# Reshaping a nanobody against a bacterial PIN domain protein

The target is a PIN domain-containing protein from bacteria.

Target sequence: MGKKYLIDSNCIIDFCNGKLPAPARELFFAIEQPVISVITQIEVLGFEIAERKEEKLLNDFISIATILPLNLPVALKTIEIKKRARIKLPDAVIAATALHVNSILLTRNVSDFKHIAGLKLQNPWDL

Starting nanobody: QVQLQESGGGLVQAGGSLRLSCAASGRTSSLNVMGWFRQAPGKEREFVAAIHLSLGFTYDADSVKGRFAISRDNAKNTVYLQMNSLKPEDTAVYYCAATRLFSLRNPNNPNNYWGQGTQVTVSS

In silico complex, binder last:
């Protein structure tokens, strides 16, 4: 696999709910191993999901994914990002995680991240 | 370890249909995806179709889209490939494959488990 992706919460939810357009869906099927931040795990699973089938799909996806921790290197990069950009802490951790592992952050919310130096972004709806 | 056993191959006229089966045995609880590849004489092994065992999503190669359908037995570790509107170009050895990874697209991934293959021959 050539490109590496770190996948954000909304992309996971839309994939599991069948909301992604065809090119984005094909990108997901080309990813051999999904990688996410522990923040993304918390965001996806951290509230009551009313529909039993949706909850099962999200839990199953997260159980397959590789979950990257908020470790010291990621925390230090988060601090740098927070000093230079007006960004909420969860998003700063996600951006720092993507930078730490040299991955493209797959997100629909490109505007939330576009000011972060060195961060590679892909909106799956623009494929 | 995981063992995969294909069945259902054979000779069929162009325009006809065939259904392949693959049964998985052994340590199957760790498998995430099962599917099919094929290899025609003188060609590289190519992806045909796959199904996520827990997620239920299916995906297939453009060359078979609309003609082949992958499915699974709800109660068993068995997947099926329904092949309709067969063409001579579909003639190949069909291999069942499985992986513990999220995607089953790369025939050269060392994490792939393989069956022994079943011959499908489509005559004009």
């Amino acid at each position: 696999m050539g490109k590496k992706y770190l996948i954000d919460s909304n992309c996971i939810i839309d994939f599991c709910n069948g909301k992604l357009p065809a090119p984005a869906r094909e990108l997901f099927f080309a990813i051999e191993q999904p990688v996410i931040s522990v923040i993304t795990q918390i965001e996806v699973l951290g509230f009551e999901i009313a529909e039993r089938k949706e909850e099962k799909l999200l839990n199953d996806f997260i159980s397959i994914a590789t979950i990257l921790p908020l470790n010291l290197p990621v925390a230090l990069k988060t601090i740098e990002i927070k000093k230079r950009a007006r960004i909420k802490l969860p998003d700063a951790v996600i951006a720092a995680t993507a930078l730490h592992v040299n991955s493209i952050l797959l997100t629909r919310n490109v505007s939330d991240f576009k000011h972060i130096a060195g961060l590679k972004l892909q909106n799956p709806w623009d494929l | 370890q995981v063992q995969l056993q294909e069945s259902g191959g054979g000779l069929v006229q162009a325009g006809g249909s065939l259904r392949l089966s693959c049964a998985a045995s052994g340590r199957t609880s760790s498998l995430n995806v099962m599917g099919w590849f094929r290899q025609a004489p003188g060609k590289e092994r190519e992806f045909v179709a796959a199904i996520h065992l827990s997620l239920g999503f299916t995906y297939d190669a453009d060359s078979v889209k609309g003609r082949f359908a992958i499915s699974r037995d709800n109660a068993k570790n068995t997947v099926y490939l329904q092949m309709n509107s067969l063409k001579p170009e579909d003639t190949a050895v069909y291999y069942c494959a499985a992986t513990r990874l999220f995607s089953l697209r790369n025939p050269n991934n060392p994490n792939n488990y393989w069956g022994q293959g079943t011959q499908v021959t489509v005559s004009s």

Every structure and outcome here is a computer prediction, with nothing measured at the bench.

## 1. F102Y/R105K

In the binder's CDR3 loop, F102 (numbering sequentially along each chain) rests against target F15, P34 and F61 and shares a backbone hydrogen bond with E32. Binder R105 forms a salt bridge with target E26. Is binding lost with F102Y/R105K?

No, predicted binding improves, and this design becomes the incumbent, the base for further replacements. Y102 touches target F15, F61 and I64 and hydrogen-bonds to the F61 backbone. The pose shifts, and binder K105, F47 and A50 all meet target F29. Covering that ring may outweigh the lost salt bridge, though neither replacement can take sole credit.

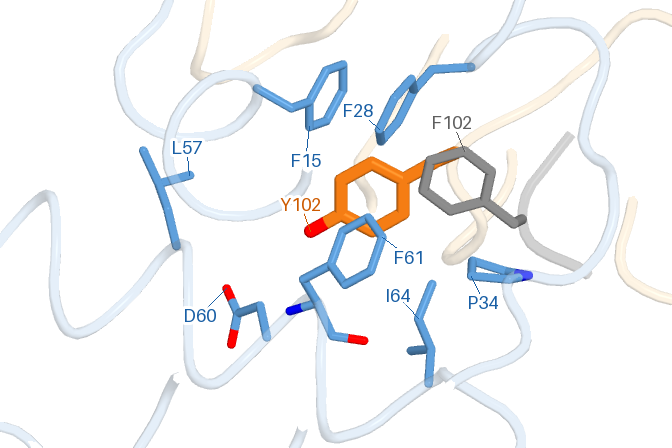
F102Y, with the old side chain in gray, the new in orange, and target residues including F15, F61 and I64 in blue. The close-ups each come from a single predicted structure, whose polar contacts are dashed; the description keeps to bonds found in a majority of the models.

## 2. L55Y/Y59L/R100W

In CDR2, L55 touches target F15, C16 and L57, while Y59 lies against target R25, E26 and F29. Binder R100 grazes target I64. Is L55Y/Y59L/R100W an improvement or a regression?

A large predicted regression, with no reliable binding pose. Losing the ring at 59 or adding bulk at 55 and 100 could be responsible.

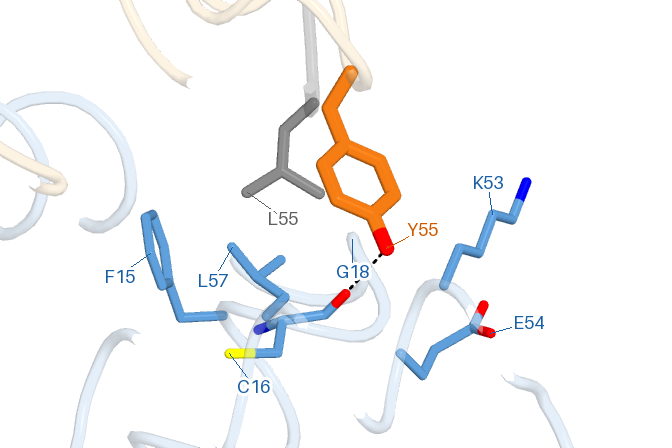
L55Y near target F15, C16 and L57.

## 3. L55W/F57Q/Y102V

Three binder residues share target F15: L55 also reaches C16 and L57, F57 reaches G18 and R25, and Y102 reaches F61 and I64. Does L55W/F57Q/Y102V weaken the interaction?

Yes, the modelled interaction is far weaker, and the binder's placement becomes uncertain. Removing two rings around target F15 probably costs more than a tryptophan at 55 can repay.

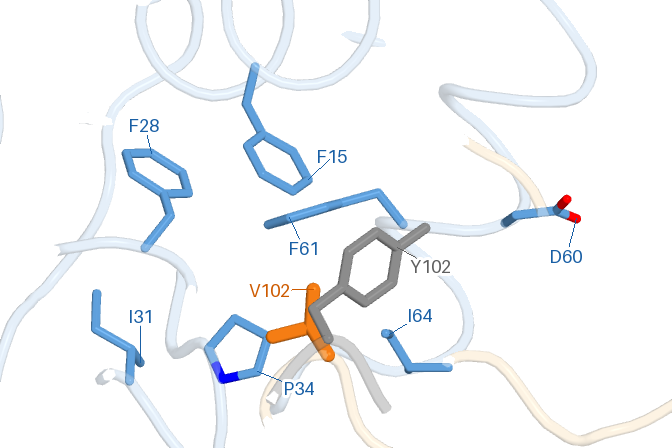
Y102V beside target F15, F61 and I64.

## 4. H52N/F57Y/Y59F

Binder H52 only brushes target F15. F57 sits against target F15, G18 and R25, and Y59 against R25, E26 and F29. Is binding lost with H52N/F57Y/Y59F?

No, binding is predicted to gain, making this the new incumbent. N52 and F59 keep their predecessors' contacts, while Y57 adds a hydrogen bond to the backbone of target F15. That bond may help, as may a less polar ring beside target F29, but this design cannot separate the effects.

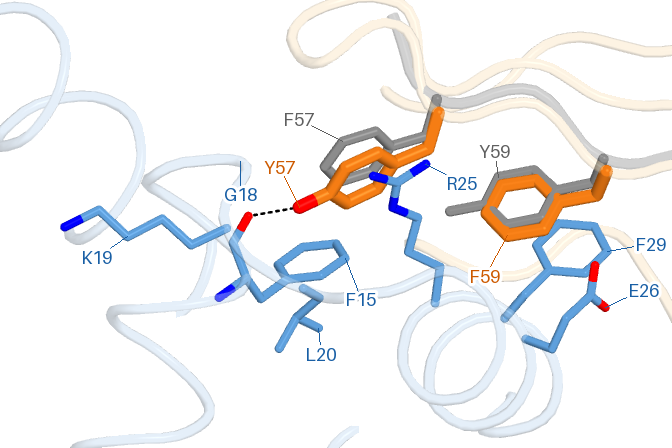
F57Y and Y59F with target F15, G18, R25, E26 and F29.

## 5. Y57M/R100M

Binder Y57 covers target F15, G18 and R25 and holds that backbone hydrogen bond, while R100 just reaches target I64. For binding, is Y57M/R100M a step forward or back?

A long step back in the prediction, which yields no trustworthy pose. Target G18 has no side chain, so a flat ring can lie close to the backbone there, and flexible methionine is plausibly a poor substitute.

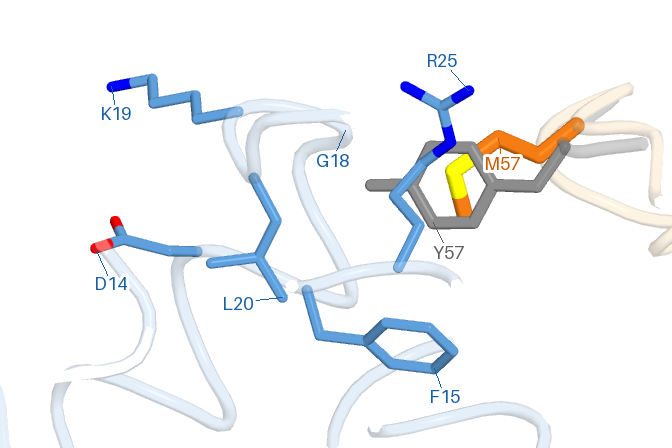
Y57M near target F15, G18 and R25.

## 6. Y102V/L104F/N106S

In CDR3, Y102 contacts target F15, F61 and I64, L104 leans on target F29, and N106 hydrogen-bonds to target E32. Does Y102V/L104F/N106S weaken the interaction?

Yes, the computed interaction weakens sharply. F104 still meets target F29, but V102 falls short of I64 and S106 loses the bond to E32. Binder Y57 also loses its hydrogen bond. The two shorter side chains likely leave the interface underfilled.

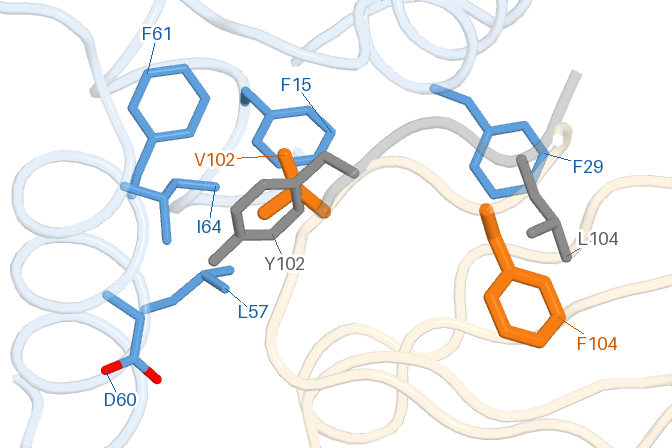
Y102V and L104F with target F15, F29, F61 and I64.

## 7. Y57F/F59Y

Binder Y57 bonds to the target's F15 backbone, and F59 lies along target R25, E26 and F29. Is Y57F/F59Y, which restores both starting residues, an improvement or a regression?

A predicted regression. F57 keeps target G18 and R25 but lets go of F15, while Y59 keeps the same partners. The pose shifts, pulling binder L55 and L104 off their contacts, and a new salt bridge from R100 to target D60 apparently fails to compensate. Which ring carries the hydroxyl seems to matter.

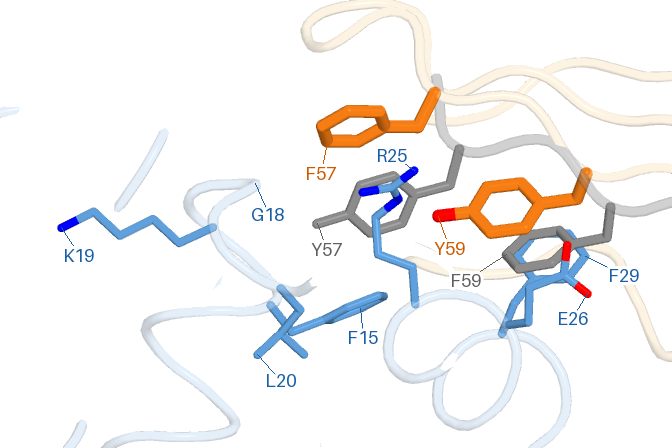
Y57F and F59Y beside target F15, G18, R25, E26 and F29.

## 8. L55R/S103F

Binder L55 touches target F15 and C16. S103 tucks against target F29 and hydrogen-bonds to its backbone. Is binding lost with L55R/S103F?

Yes, predicted binding falls steeply, and no dependable pose emerges. Phenylalanine's side chain cannot make serine's hydrogen bond and needs much more room, while arginine brings charge to a nonpolar patch. Either could do the damage.

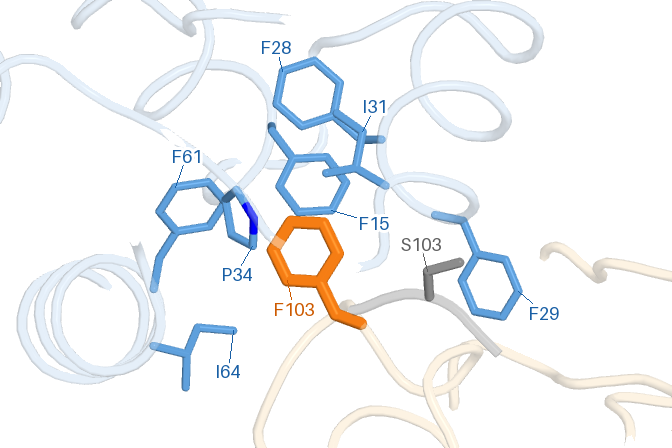
S103F among target F28, F29, I31 and P34.

## 9. F59S/S103T/N109G

Binder F59 and S103 both engage target F29, whereas N109 makes only glancing contact with target E32. Does F59S/S103T/N109G improve on the incumbent or fall behind it?

It is predicted to fall far behind, with no clear docking position. Threonine retains a hydroxyl, so the missing ring at 59 is a natural suspect, although an extra methyl at 103 or a looser loop could also hurt.

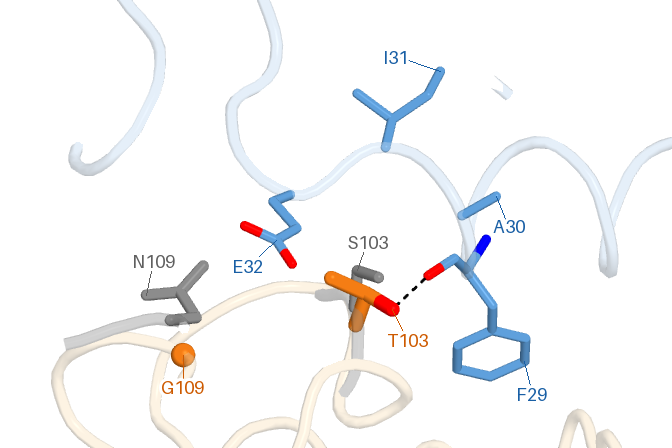
S103T and N109G near target F29, A30, I31 and E32.

## 10. R100I/Y102F

Binder R100 skims target I64, and Y102 nestles among target F15, F61 and I64. Does R100I/Y102F weaken the interaction?

No, the modelled interaction is essentially unaffected, and the incumbent stays. I100 makes no lasting contact. F102 keeps all three partners and adds target L57 and D60, while binder S54 and L55 also reach target L57. This suggests that the ring at 102 matters more than its hydroxyl.

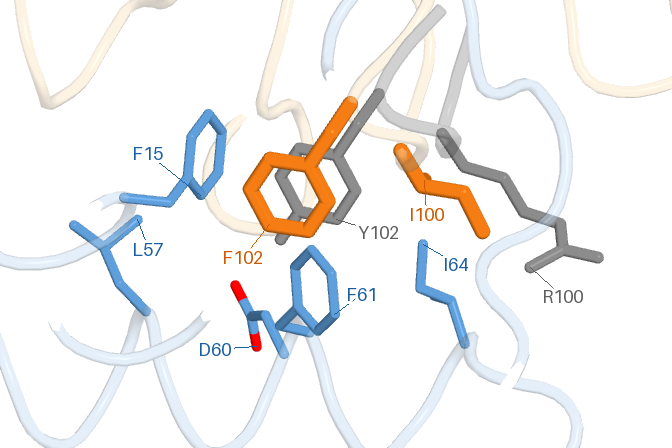
Y102F and R100I with target F15, L57, D60, F61 and I64.

## 11. Y57I/S103P

Binder Y57 and S103 each hydrogen-bond to the target backbone, at F15 and F29 respectively. Is binding lost with Y57I/S103P?

Yes, expected binding declines severely, and the binder cannot be placed with confidence. Neither new side chain can form a hydrogen bond. Isoleucine also lacks a flat face, and proline may bend CDR3 out of shape.

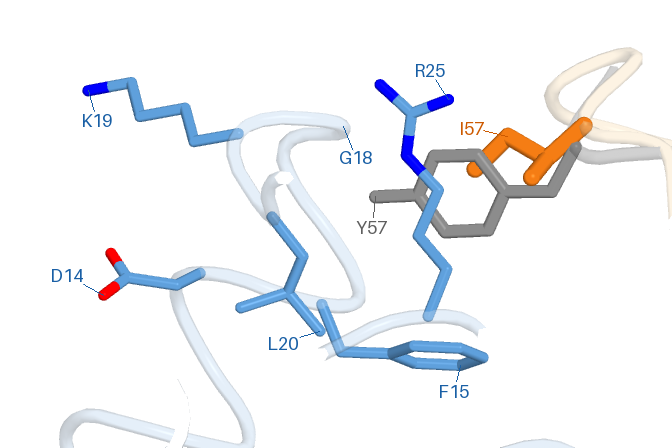
Y57I, with the variant laid onto the earlier design's pose, near target F15, G18 and R25.

## 12. Y57L/F59L/S103E

The binder's Y57 and F59 rings both rest on target R25, while S103 holds the backbone of target F29. Is Y57L/F59L/S103E an improvement or a regression?

A major computed regression, leaving the pose unresolved. Leucine is hydrophobic but may not reproduce the broad contact of a ring. Glutamate could be harmful by itself, since it would bring negative charge close to backbone carbonyls.

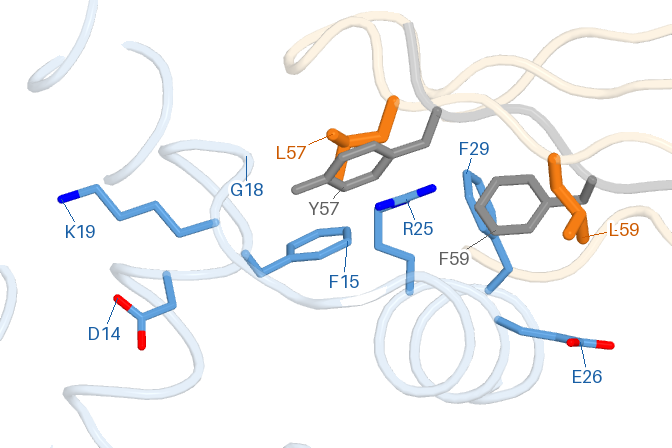
Y57L and F59L beside target F15, G18, R25, E26 and F29.

## 13. Y57M/F59T

Together, binder Y57 and F59 span target F15, G18, R25, E26 and F29. Does Y57M/F59T weaken the interaction?

Yes, the predicted interaction is much weaker, with no convincing pose. This time the CDR3 sequence is untouched, so the loss traces to the CDR2 pair. At least one of these rings appears to be needed.

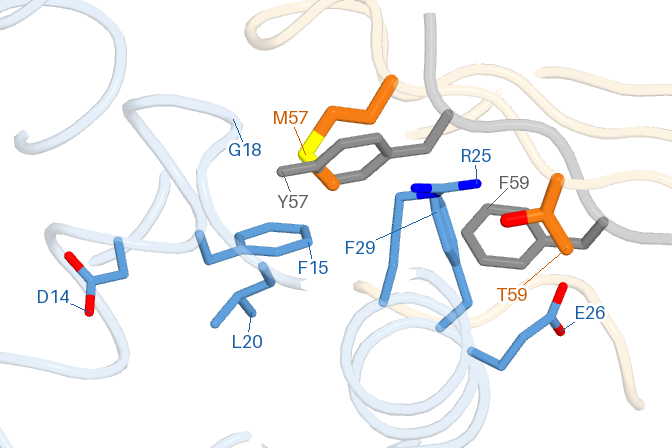
Y57M and F59T with target F15, G18, R25, E26 and F29.

## 14. Y102W/S103N

Binder Y102 occupies the patch formed by target F15, F61 and I64, and its neighbor S103 bonds to the target's F29 backbone. Is binding lost with Y102W/S103N?

Yes, modelled binding drops heavily, and the pose is too uncertain to interpret. The pair remains aromatic and polar, but both residues grow, hinting that this part of the loop has little spare room.

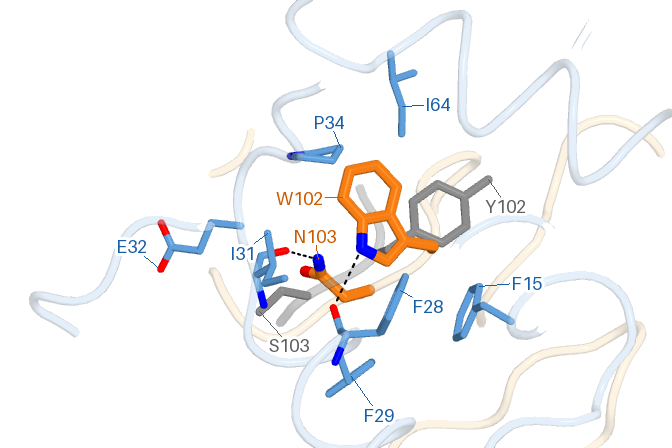
Y102W and S103N among target F15, F29, P34 and I64.

## 15. Y102L/K105R

Binder Y102 meets target F15, F61 and I64, while K105 lies against target F29. Is Y102L/K105R better or worse for binding than the incumbent?

Far worse, by prediction. L102 loses target I64, and binder L55 slips off target F15. R105 keeps target F29 and regains the E26 salt bridge, and binder N32 gains hydrogen bonds to target K56 and D60. These polar additions seemingly cannot replace the ring at 102, though arginine may carry its own cost.

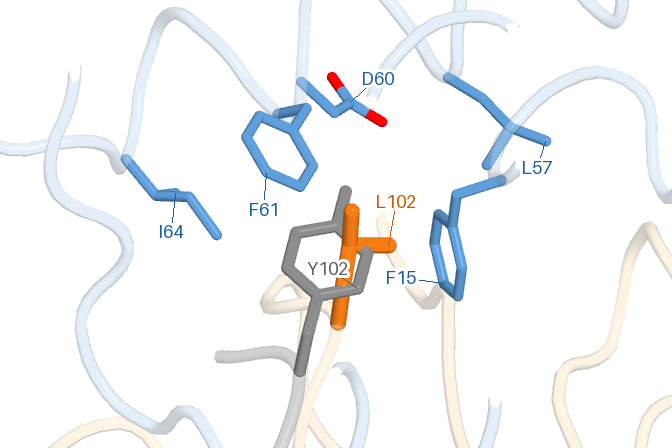
Y102L near target F15, F61 and I64.

## 16. N32A/S54N/K105R

Binder N32 lightly touches target I64, S54 brushes target K53 and L57, and K105 rests on target F29. Does N32A/S54N/K105R weaken the interaction?

Yes, the computed interaction weakens greatly. A32 and N54 remain marginal, and R105 stays on target F29 without a salt bridge, so the local contacts do not explain the drop. The effect may be indirect: binder L55 leaves target F15 and C16, and Y57 loses its hydrogen bond, although Y102 picks up target I31 and P34.

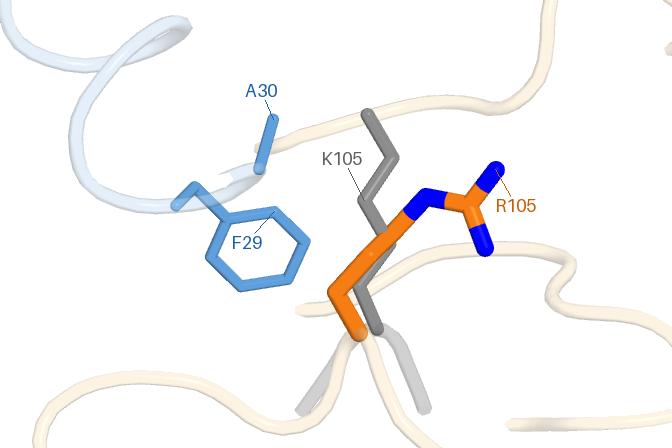
K105R, with the old binder laid onto the new pose, beside target F29 and A30.

## 17. F59L/S103R/L104F

Binder F59, S103 and L104 all press against target F29, with S103 also bonding to its backbone. Is binding lost with F59L/S103R/L104F?

Yes, predicted binding declines drastically, and no credible pose remains. Three contacts to one target residue change at once, and a long arginine in serine's place is probably especially hard to fit.

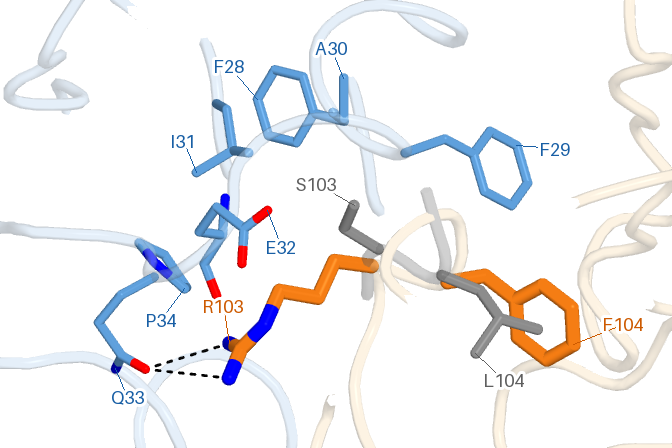
S103R and L104F near target F28, F29, A30 and E32.

## 18. Y57F/T99S

Binder Y57 contacts target F15, G18 and R25 and bonds to the F15 backbone. T99, in CDR3, has no consistent contact with the target. Is Y57F/T99S an improvement or a regression?

A predicted improvement, and it becomes the incumbent. F57 keeps target G18 and R25, both it and binder L55 lose target F15, and S99 makes no steady contact, so the contacts do not account for the gain. S99 might help CDR3 settle. Since Y57F also appears in design 7, that setback may owe more to F59Y.

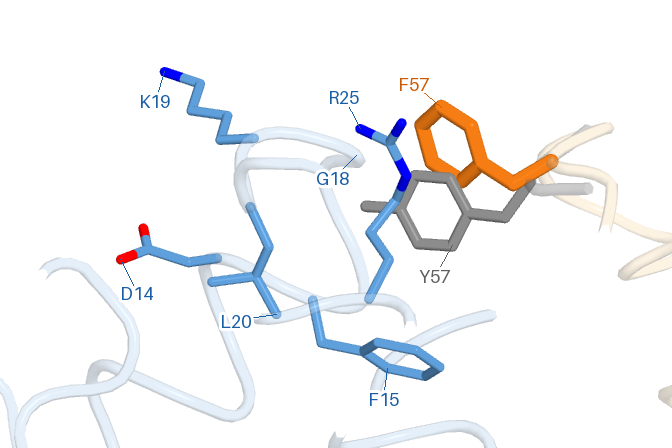
Y57F beside target F15, G18 and R25.

## What this target wants

Design 18 is the best overall, with a confidently modelled interface and far better predicted binding than the start. It carries H52N/Y59F/T99S/F102Y/R105K, with position 57 back at its original phenylalanine.

Final nanobody: QVQLQESGGGLVQAGGSLRLSCAASGRTSSLNVMGWFRQAPGKEREFVAAINLSLGFTFDADSVKGRFAISRDNAKNTVYLQMNSLKPEDTAVYYCAASRLYSLKNPNNPNNYWGQGTQVTVSS

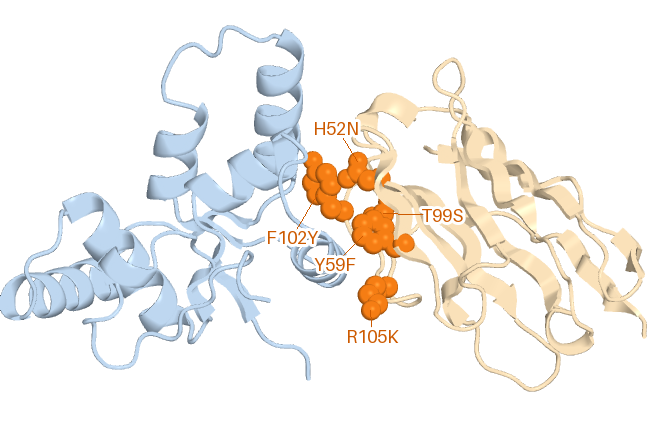
The whole final complex, with the target in pale blue, the binder in pale orange and side chains that differ from the start as orange spheres.

The predictions favor three aromatic anchors on the binder. Position 57 lies over target G18 and R25 and accepts phenylalanine or tyrosine. Position 59 covers target R25, E26 and F29, and phenylalanine looks preferable there. Position 102 fills the patch at target F15, F61 and I64, where tyrosine and phenylalanine both serve, with binder L101 helping to cover I64.

They also favor surrounding target F29 with nonpolar surface, supplied by binder F47, A50, F59, L104 and the long side chain of K105. Two short polar residues complete the fit: serine at 103 bonds to the target's F29 backbone, and asparagine at 106 bonds to target E32.

The changes to avoid are non-aromatic residues at the three anchors and anything larger than serine at 103. Every design with such a change is predicted to bind far worse, although each carries several replacements, so individual blame remains an inference. Added salt bridges rescue no design here, which suggests that well-fitted rings count for more on this surface than extra charge pairs.